The target is the regulatory protein ArsR from Fluviicola.

Target sequence: MRAIKPNNYTIEDFQVTIIGEAICHPARKRIVQLLKSNKNLTNTKLSKILNLSKPAITGHLLKLSEANIVDYKYTTHEFKIKLNTNGFNKMEQFIHEIKS

Starting nanobody, numbered sequentially along its chain: QVQLQESGGGLVQAGGSLRLSCAASGTISYIVVMGWYRQAPGKERELVAGISSNGRTKYADSVKSRFTISRDNAKNTVYLQMNSLKPEDTAVYYCAALLLEDDGGPYWGQGTQVTVSS

Modelled complex:
Amino acid sequence: MRAIKPNNYTIEDFQVTIIGEAICHPARKRIVQLLKSNKNLTNTKLSKILNLSKPAITGHLLKLSEANIVDYKYTTHEFKIKLNTNGFNKMEQFIHEIKS
Amino acid sequence: QVQLQESGGGLVQAGGSLRLSCAASGTISYIVVMGWYRQAPGKERELVAGISSNGRTKYADSVKSRFTISRDNAKNTVYLQMNSLKPEDTAVYYCAALLLEDDGGPYWGQGTQVTVSS
Repeated sequence: MRAIKPNNYTIEDFQVTIIGEAICHPARKRIVQLLKSNKNLTNTKLSKILNLSKPAITGHLLKLSEANIVDYKYTTHEFKIKLNTNGFNKMEQFIHEIKS
Repeated sequence: QVQLQESGGGLVQAGGSLRLSCAASGTISYIVVMGWYRQAPGKERELVAGISSNGRTKYADSVKSRFTISRDNAKNTVYLQMNSLKPEDTAVYYCAALLLEDDGGPYWGQGTQVTVSS
């Protein structure tokens, strides 16, 4: 989250909009779907599947991570990219409120 | 390549506090996790605390509520505040960085000794 002067926007406004920005790209939408259906995806595999460079995939993953949609599991010997479906909660709540 | 420089270790009495620092330099783009591992003599290196690029933290059960990890993104530096230290916290503490572009394990610092006397 960037530093800003006080304004009329709430923390929740930014939480919702950062989720929107995170999925506002076809490649990032596809990455989310791939991570949901596949537990062993890496930067290298995503690069091959989507026909994008590894730096491009990294940039997309960082955008998703900033919105808490992607997380990382790590131990001494293990590093995995994981989907965090709870990262959508504020957007789901917003959409529910508008539709109800 | 990434270089990691730890500082802040030393000798402290049980119940005391220390603050570790780790600064990352070099090719530091796409570091997604920084953290601290420790290794006591005769034991395997174990995760102590980690912080992801999105700010999520993780702690070993043995250090929860006593240790706090934080990050200064402008300086590419992470800190480990260690309070209520116990003799069993005695170990070499290693800074680690995980990069998305490397499918392997983390890059390691050289380590800093923490010794907690009873």

Every structure here is computed rather than measured, and every effect on binding is a prediction drawn from the modelled interface.

The first design carries K58Y in the binder's CDR2, and its predicted outcome, relative to the starting nanobody, is a large loss. The lysine rests against Y74 on a strand of the target, whereas the tyrosine variant cannot be placed on the target with confidence. An aromatic ring may be too bulky for this spot. The starting nanobody remains the incumbent, the best design so far.

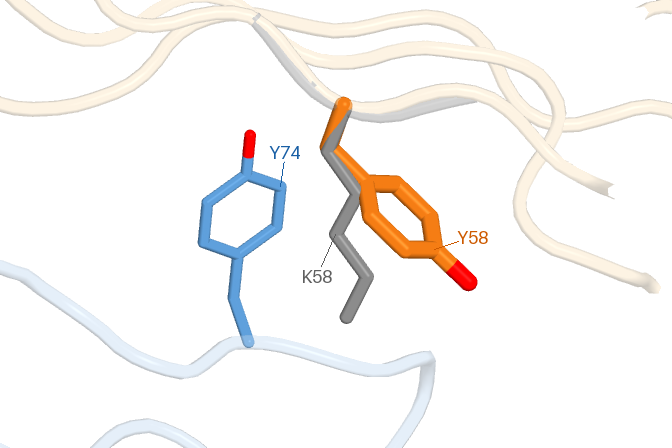
K58Y is laid onto the earlier design's pose beside target Y74, with the old side chain in gray, the new one in orange and the target in blue. Here and below, any dashes link polar atoms that lie close in one sampled model; the description keeps to bonds found in a majority of the models.

The L98A variant, altered in CDR3, is predicted to bind less strongly than the incumbent. The leucine lies against the rings of target Y74 and F79, and with alanine no reliable binding geometry emerges. A methyl group probably covers too little of this aromatic surface. The mutation is dropped.

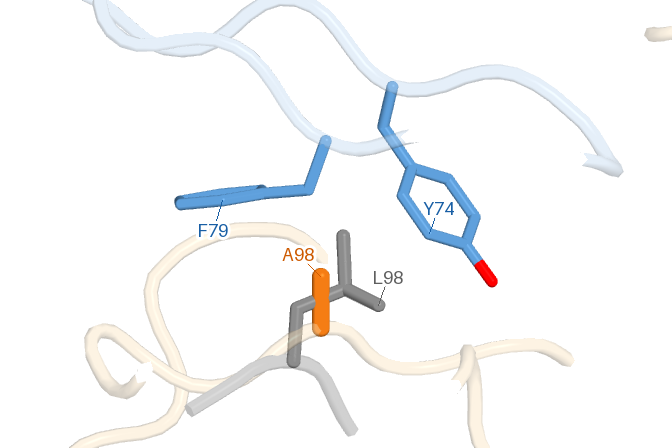
L98A is shown with target Y74 and F79.

Bearing L98Y instead, the binder is expected to hold the target much more strongly. Tyrosine keeps the leucine's contacts with target Y74 and F79 and adds a hydrogen bond to the backbone of target T75. Elsewhere, binder D103 gains a hydrogen bond to target T42 and binder P106 meets target T76, while the backbone of binder R45 loses its bond to T76. Tyrosine seems to suit the site because its ring covers nonpolar surface while its hydroxyl can reach a polar backbone group. This design becomes the incumbent.

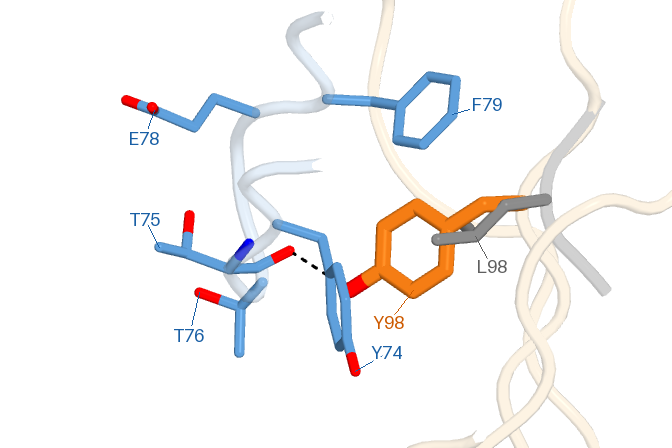
L98Y is shown among target Y74, T75, T76, E78 and F79.

For L99D, made on top of L98Y, the predicted outcome is a gain. The leucine only grazes target F79, and the aspartate has no lasting target contact, so the benefit is presumably indirect, perhaps through the shape of CDR3. Binder E101 now meets target P55, and binder D103 trades its hydrogen bond to target T42 for bonds to the backbone of N43 and T44. Binder L100 gives up contact with target L62 and Y72. The L98Y/L99D design takes over as incumbent.

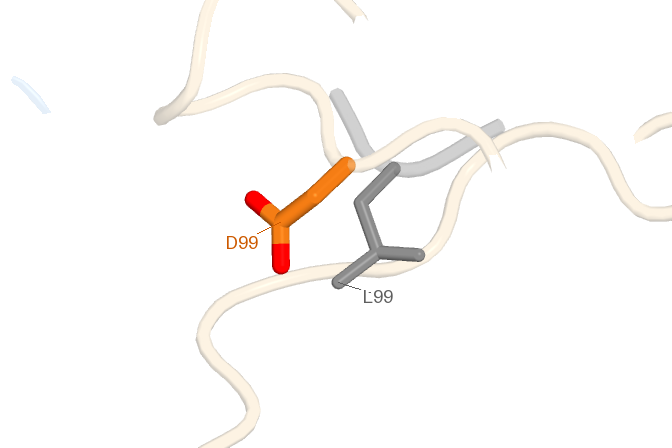
L99D is shown with no target residue near enough to draw.

The reversion Y98L gives a variant computed to bind less strongly than the incumbent. Leucine still touches target Y74 and F79, but the hydrogen bond to the T75 backbone disappears. Binder D103 also returns to bonding with target T42 in place of the N43 and T44 backbone. The comparison suggests that tyrosine offers more than hydrophobic cover, and Y98 stays.

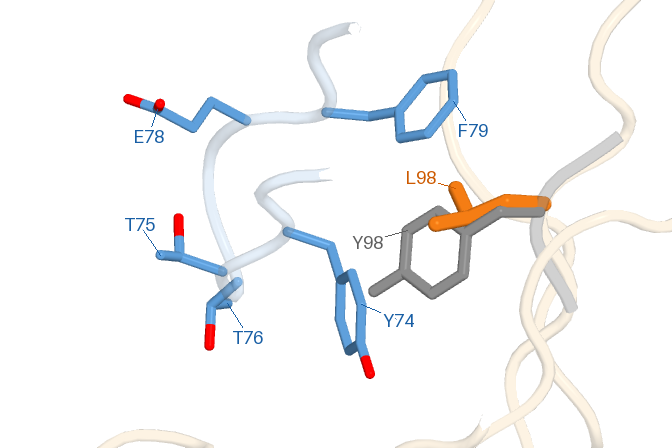
Y98L is shown among target Y74, T75, T76, E78 and F79.

With E101A in CDR3, the binder is predicted to bind more weakly. The glutamate lies along K54, P55 and T58 of a target helix and hydrogen-bonds to T58. Alanine preserves only the bond from its own backbone to target K54. The side chain therefore appears to make a contribution of its own, and the glutamate is retained.

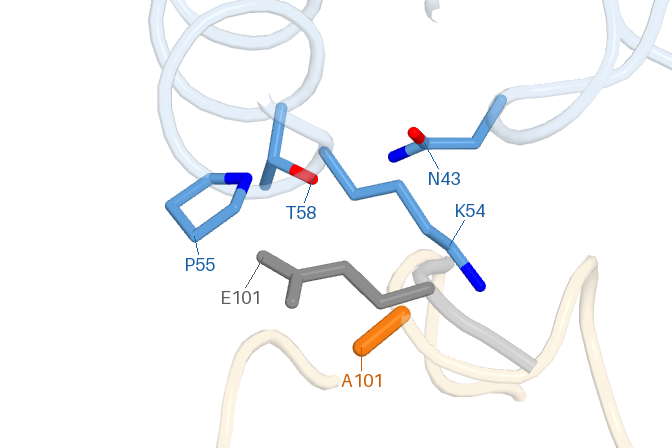
E101A is shown with target N43, K54, P55 and T58.

Set against the incumbent, the modelled result of P106K, also in CDR3, is a loss. The proline makes only glancing contact with target T76, and lysine forms a hydrogen bond to that residue's backbone. However, binder Y30 leaves target L62, and binder E101 loses its hydrogen bond to target T58. Proline's rigidity may help organize the loop in a way that the new bond cannot repay. The incumbent stands.

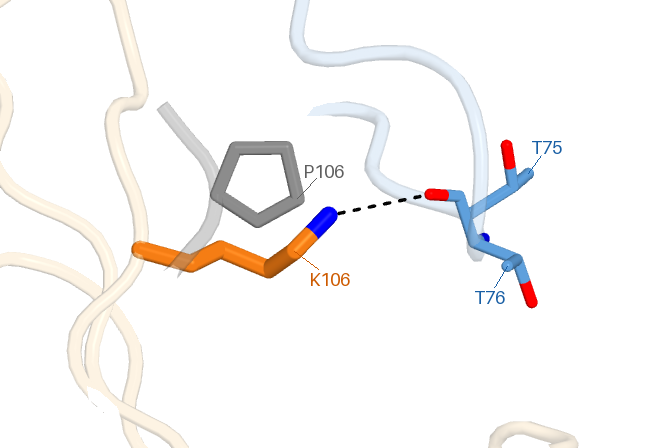
P106K is shown beside target T75 and T76.

The K58V variant is predicted to bind about as strongly as the incumbent. Valine scarcely reaches target Y74, against which the lysine rests. Neither the positive charge nor that close contact seems essential, but the mutation brings no advantage and is not carried forward.

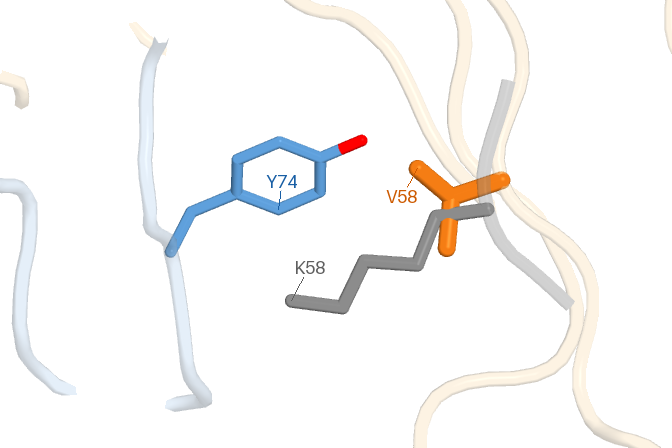
K58V is shown beside target Y74.

Carrying D103T in CDR3, the binder is expected to bind far less strongly. The aspartate touches target T42 and hydrogen-bonds to T44 and to the backbone of N43 and T44, where a target helix begins. Threonine instead makes a backbone-to-backbone bond with target F79. Binder P106 gains contact with target T76, but binder Y30 and R45 part from target L62 and T76 respectively, and the backbone of binder E101 loses its bond to target K54. Carboxylates are good partners for the exposed amide groups at the start of a helix, a role that neutral threonine probably cannot fill. D103 is kept.

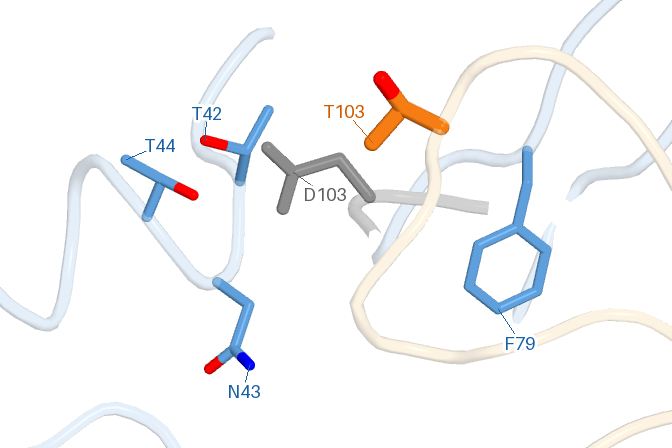
D103T is shown with target T42, N43, T44 and F79.

The computed outcome for G50L in CDR2 is a large loss relative to the incumbent. Glycine sits at the edge of contact with target Y74. With leucine, the nanobody shifts on the target and the new side chain just brushes target T58. Binder V33 separates from target Y72, and framework residue Y37 loses both its packing and its hydrogen bond with target T75. The original arrangement likely has no room for leucine, and the mutation is discarded.

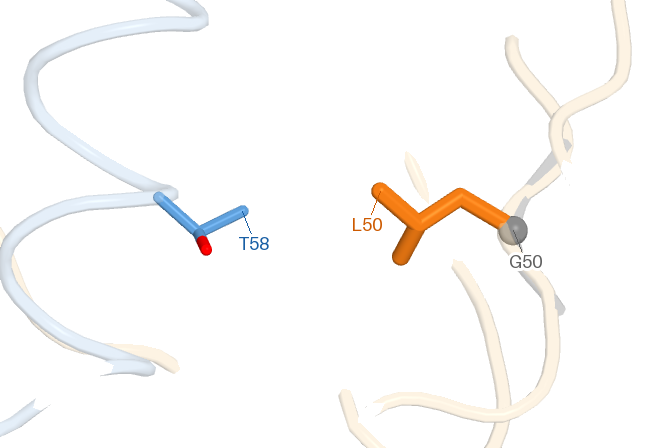
G50L is shown near target T58, with the old binder laid onto the new pose.

The V33M variant, altered in CDR1, has weaker predicted binding than the incumbent. Valine contacts both Y72 and Y74 of the target, whereas methionine keeps only Y74. Hydrogen bonds from binder Y37 and N54 to the target backbone at T75 and S65 also vanish, as does the packing of binder R56 against target D71. The longer side chain may nudge this face of the nanobody out of register. Valine stays.

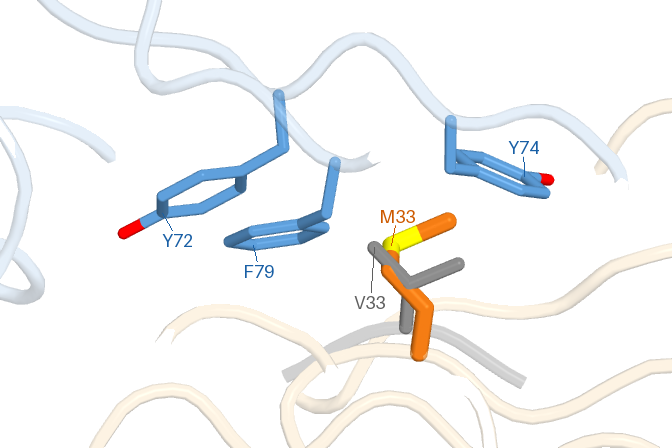
V33M is shown with target Y72, Y74 and F79.

With I51V in CDR2, the binder's predicted strength of binding is essentially unchanged. Both isoleucine and valine have only marginal contact with target Y74, so trimming the side chain apparently matters little to the interface. The incumbent is retained.

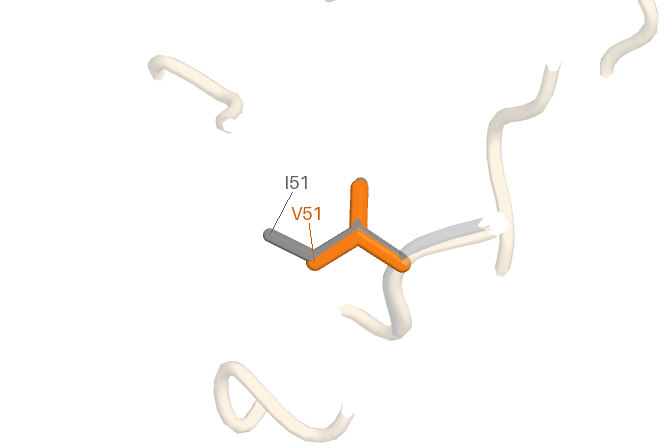
I51V is shown with no target residue close enough to include.

For K58W, the predicted result against the incumbent is a large loss. Tryptophan lies against target K73 in place of the lysine's partner Y74, and binder Y37 loses its hydrogen bond to the backbone of target T75. Taken with the tyrosine and valine designs, this suggests that binder position 58 accepts a smaller side chain but not a broad aromatic one. The mutation is dropped.

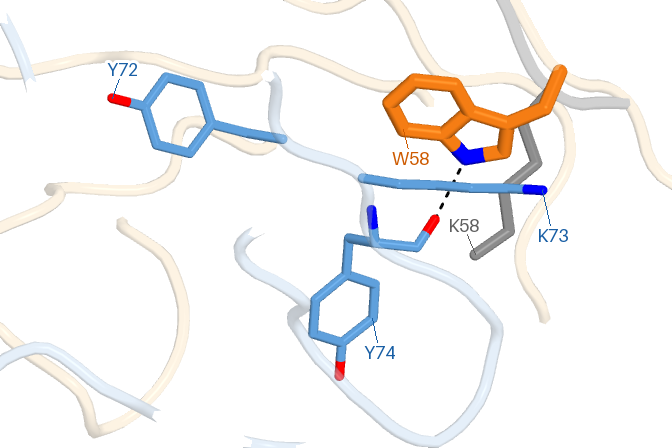
K58W is shown with target Y72, K73 and Y74, with the old binder laid onto the new pose.

The L100P variant is modelled as binding far less strongly than the incumbent. This CDR3 leucine nestles among target T58 and L61 on a helix and F79 and I81 on a strand, and proline reaches only F79. Binder V33 and P106 gain contacts with target F79 and T76 respectively, but binder Y30 leaves target T58 and binder D103 loses its bonds to the backbone of target N43 and T44. Proline probably underfills the largely nonpolar pocket and may also distort the loop. Leucine is kept.

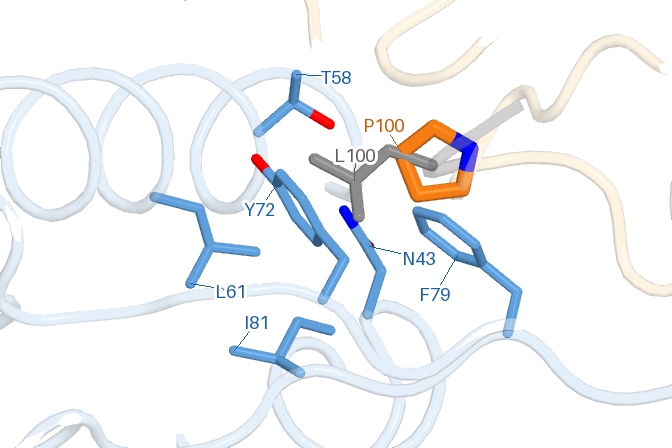
L100P is shown among target N43, T58, L61, Y72, F79 and I81.

Bearing E101Y, the binder is predicted to bind the target less strongly. Tyrosine keeps the backbone hydrogen bond to target K54 and still lies against K54 and P55, but it neither touches nor bonds to target T58. Binder Y30 also loses contact with target L62. Alanine and tyrosine both forfeit T58, which points to that interaction as part of the glutamate's value. E101 remains.

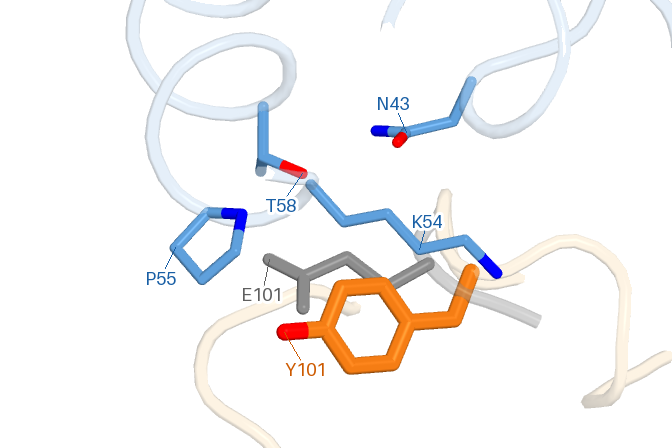
E101Y is shown with target N43, K54, P55 and T58.

The expected outcome for L100H, compared with the incumbent, is a large loss. Leucine contacts target T58, L61, F79 and I81, but the histidine variant's placement is too uncertain for its contacts to be read. A flat, polar ring is plausibly a poor match for a pocket that accommodates an aliphatic side chain. The mutation is set aside.

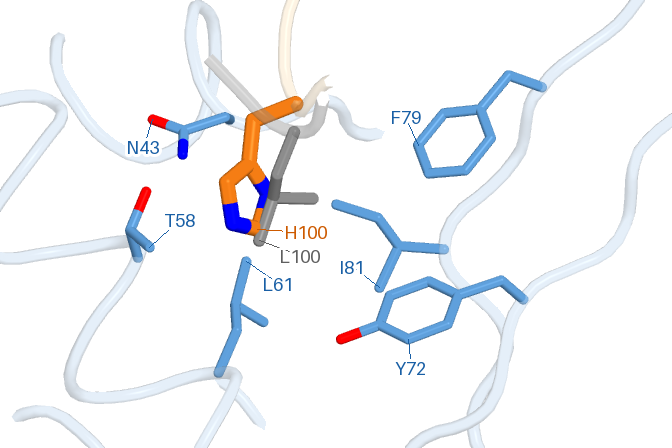
L100H is laid onto the earlier design's pose among target N43, T58, L61, Y72, F79 and I81.

The V33I variant is computed to bind about as strongly as the incumbent. Isoleucine preserves the contacts with both Y72 and Y74 of the target. Like valine, and unlike methionine, it branches close to the backbone, which may be the shape this site prefers. With no clear gain, the mutation is not adopted.

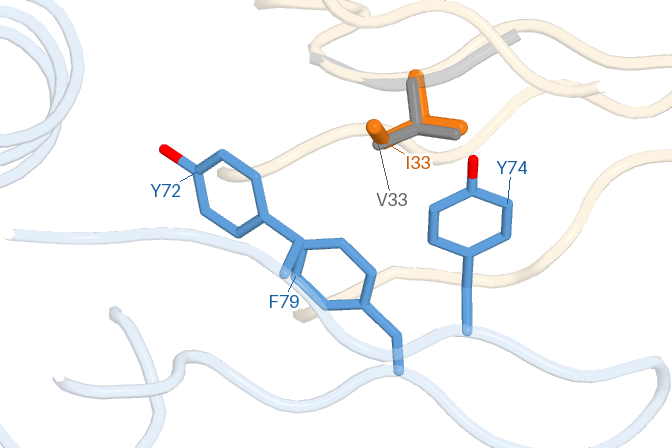
V33I is shown with target Y72, Y74 and F79.

Carrying G104S in CDR3, the binder is predicted to bind with much the same strength. Glycine only skims target F79, and serine has no consistent target contact. The neighboring binder D103 loses its contact with target T42 and its bonds to the backbone of N43 and T44, so the contacts do not explain the neutral result. The incumbent stands.

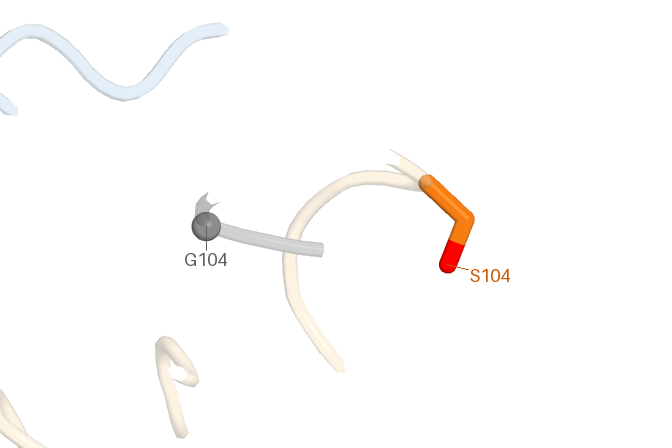
G104S is shown with the old binder laid onto the new pose and no target residue near enough to draw.

The best design overall is L98Y/L99D. Its interface is modelled with confidence, and it is predicted to bind much more strongly than the starting nanobody.

Final sequence: QVQLQESGGGLVQAGGSLRLSCAASGTISYIVVMGWYRQAPGKERELVAGISSNGRTKYADSVKSRFTISRDNAKNTVYLQMNSLKPEDTAVYYCAAYDLEDDGGPYWGQGTQVTVSS

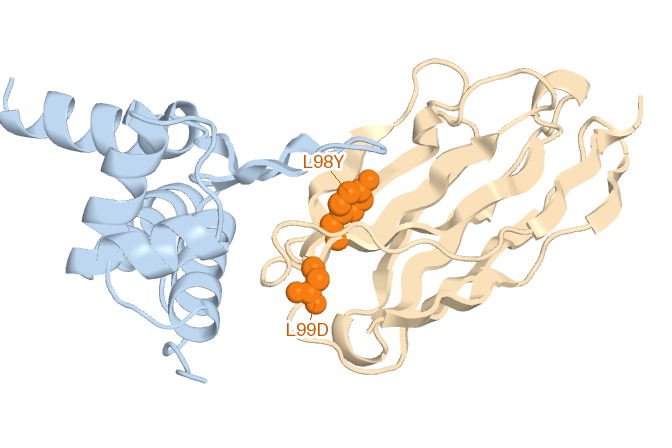
The whole final complex shows the target in pale blue and the binder in pale orange, with the L98Y/L99D side chains as orange spheres.

Against this target, the predictions favor a CDR3 that combines nonpolar packing with well-placed hydrogen bonds. Binder position 98 does best with tyrosine, which covers target Y74 and F79 and bonds to the T75 backbone. Position 100 favors an aliphatic leucine among target T58, L61, F79 and I81. Glutamate at 101 suits the target helix around K54 and T58, and aspartate at 103 suits the helix start at target N43 and T44, although its backbone bonds there can be lost without an evident penalty. Aspartate at 99 and proline at 106 are preferred to the alternatives tried, probably through their effects on the loop.

Outside CDR3, the predictions favor modest side chains facing target Y72 and Y74: valine or isoleucine at binder position 33, glycine at 50, and lysine or valine at 58. Binder Y30 against target T58 and L62, binder Y37 against target T75 and the salt bridge from binder R56 to target D71 are present in both the starting and final models, though no mutation tests them directly. The changes to avoid, by these predictions, are aromatic rings at 58, leucine at 50, methionine at 33, smaller residues at 98, proline or histidine at 100, lysine at 106, and loss of the acidic side chains at 101 and 103.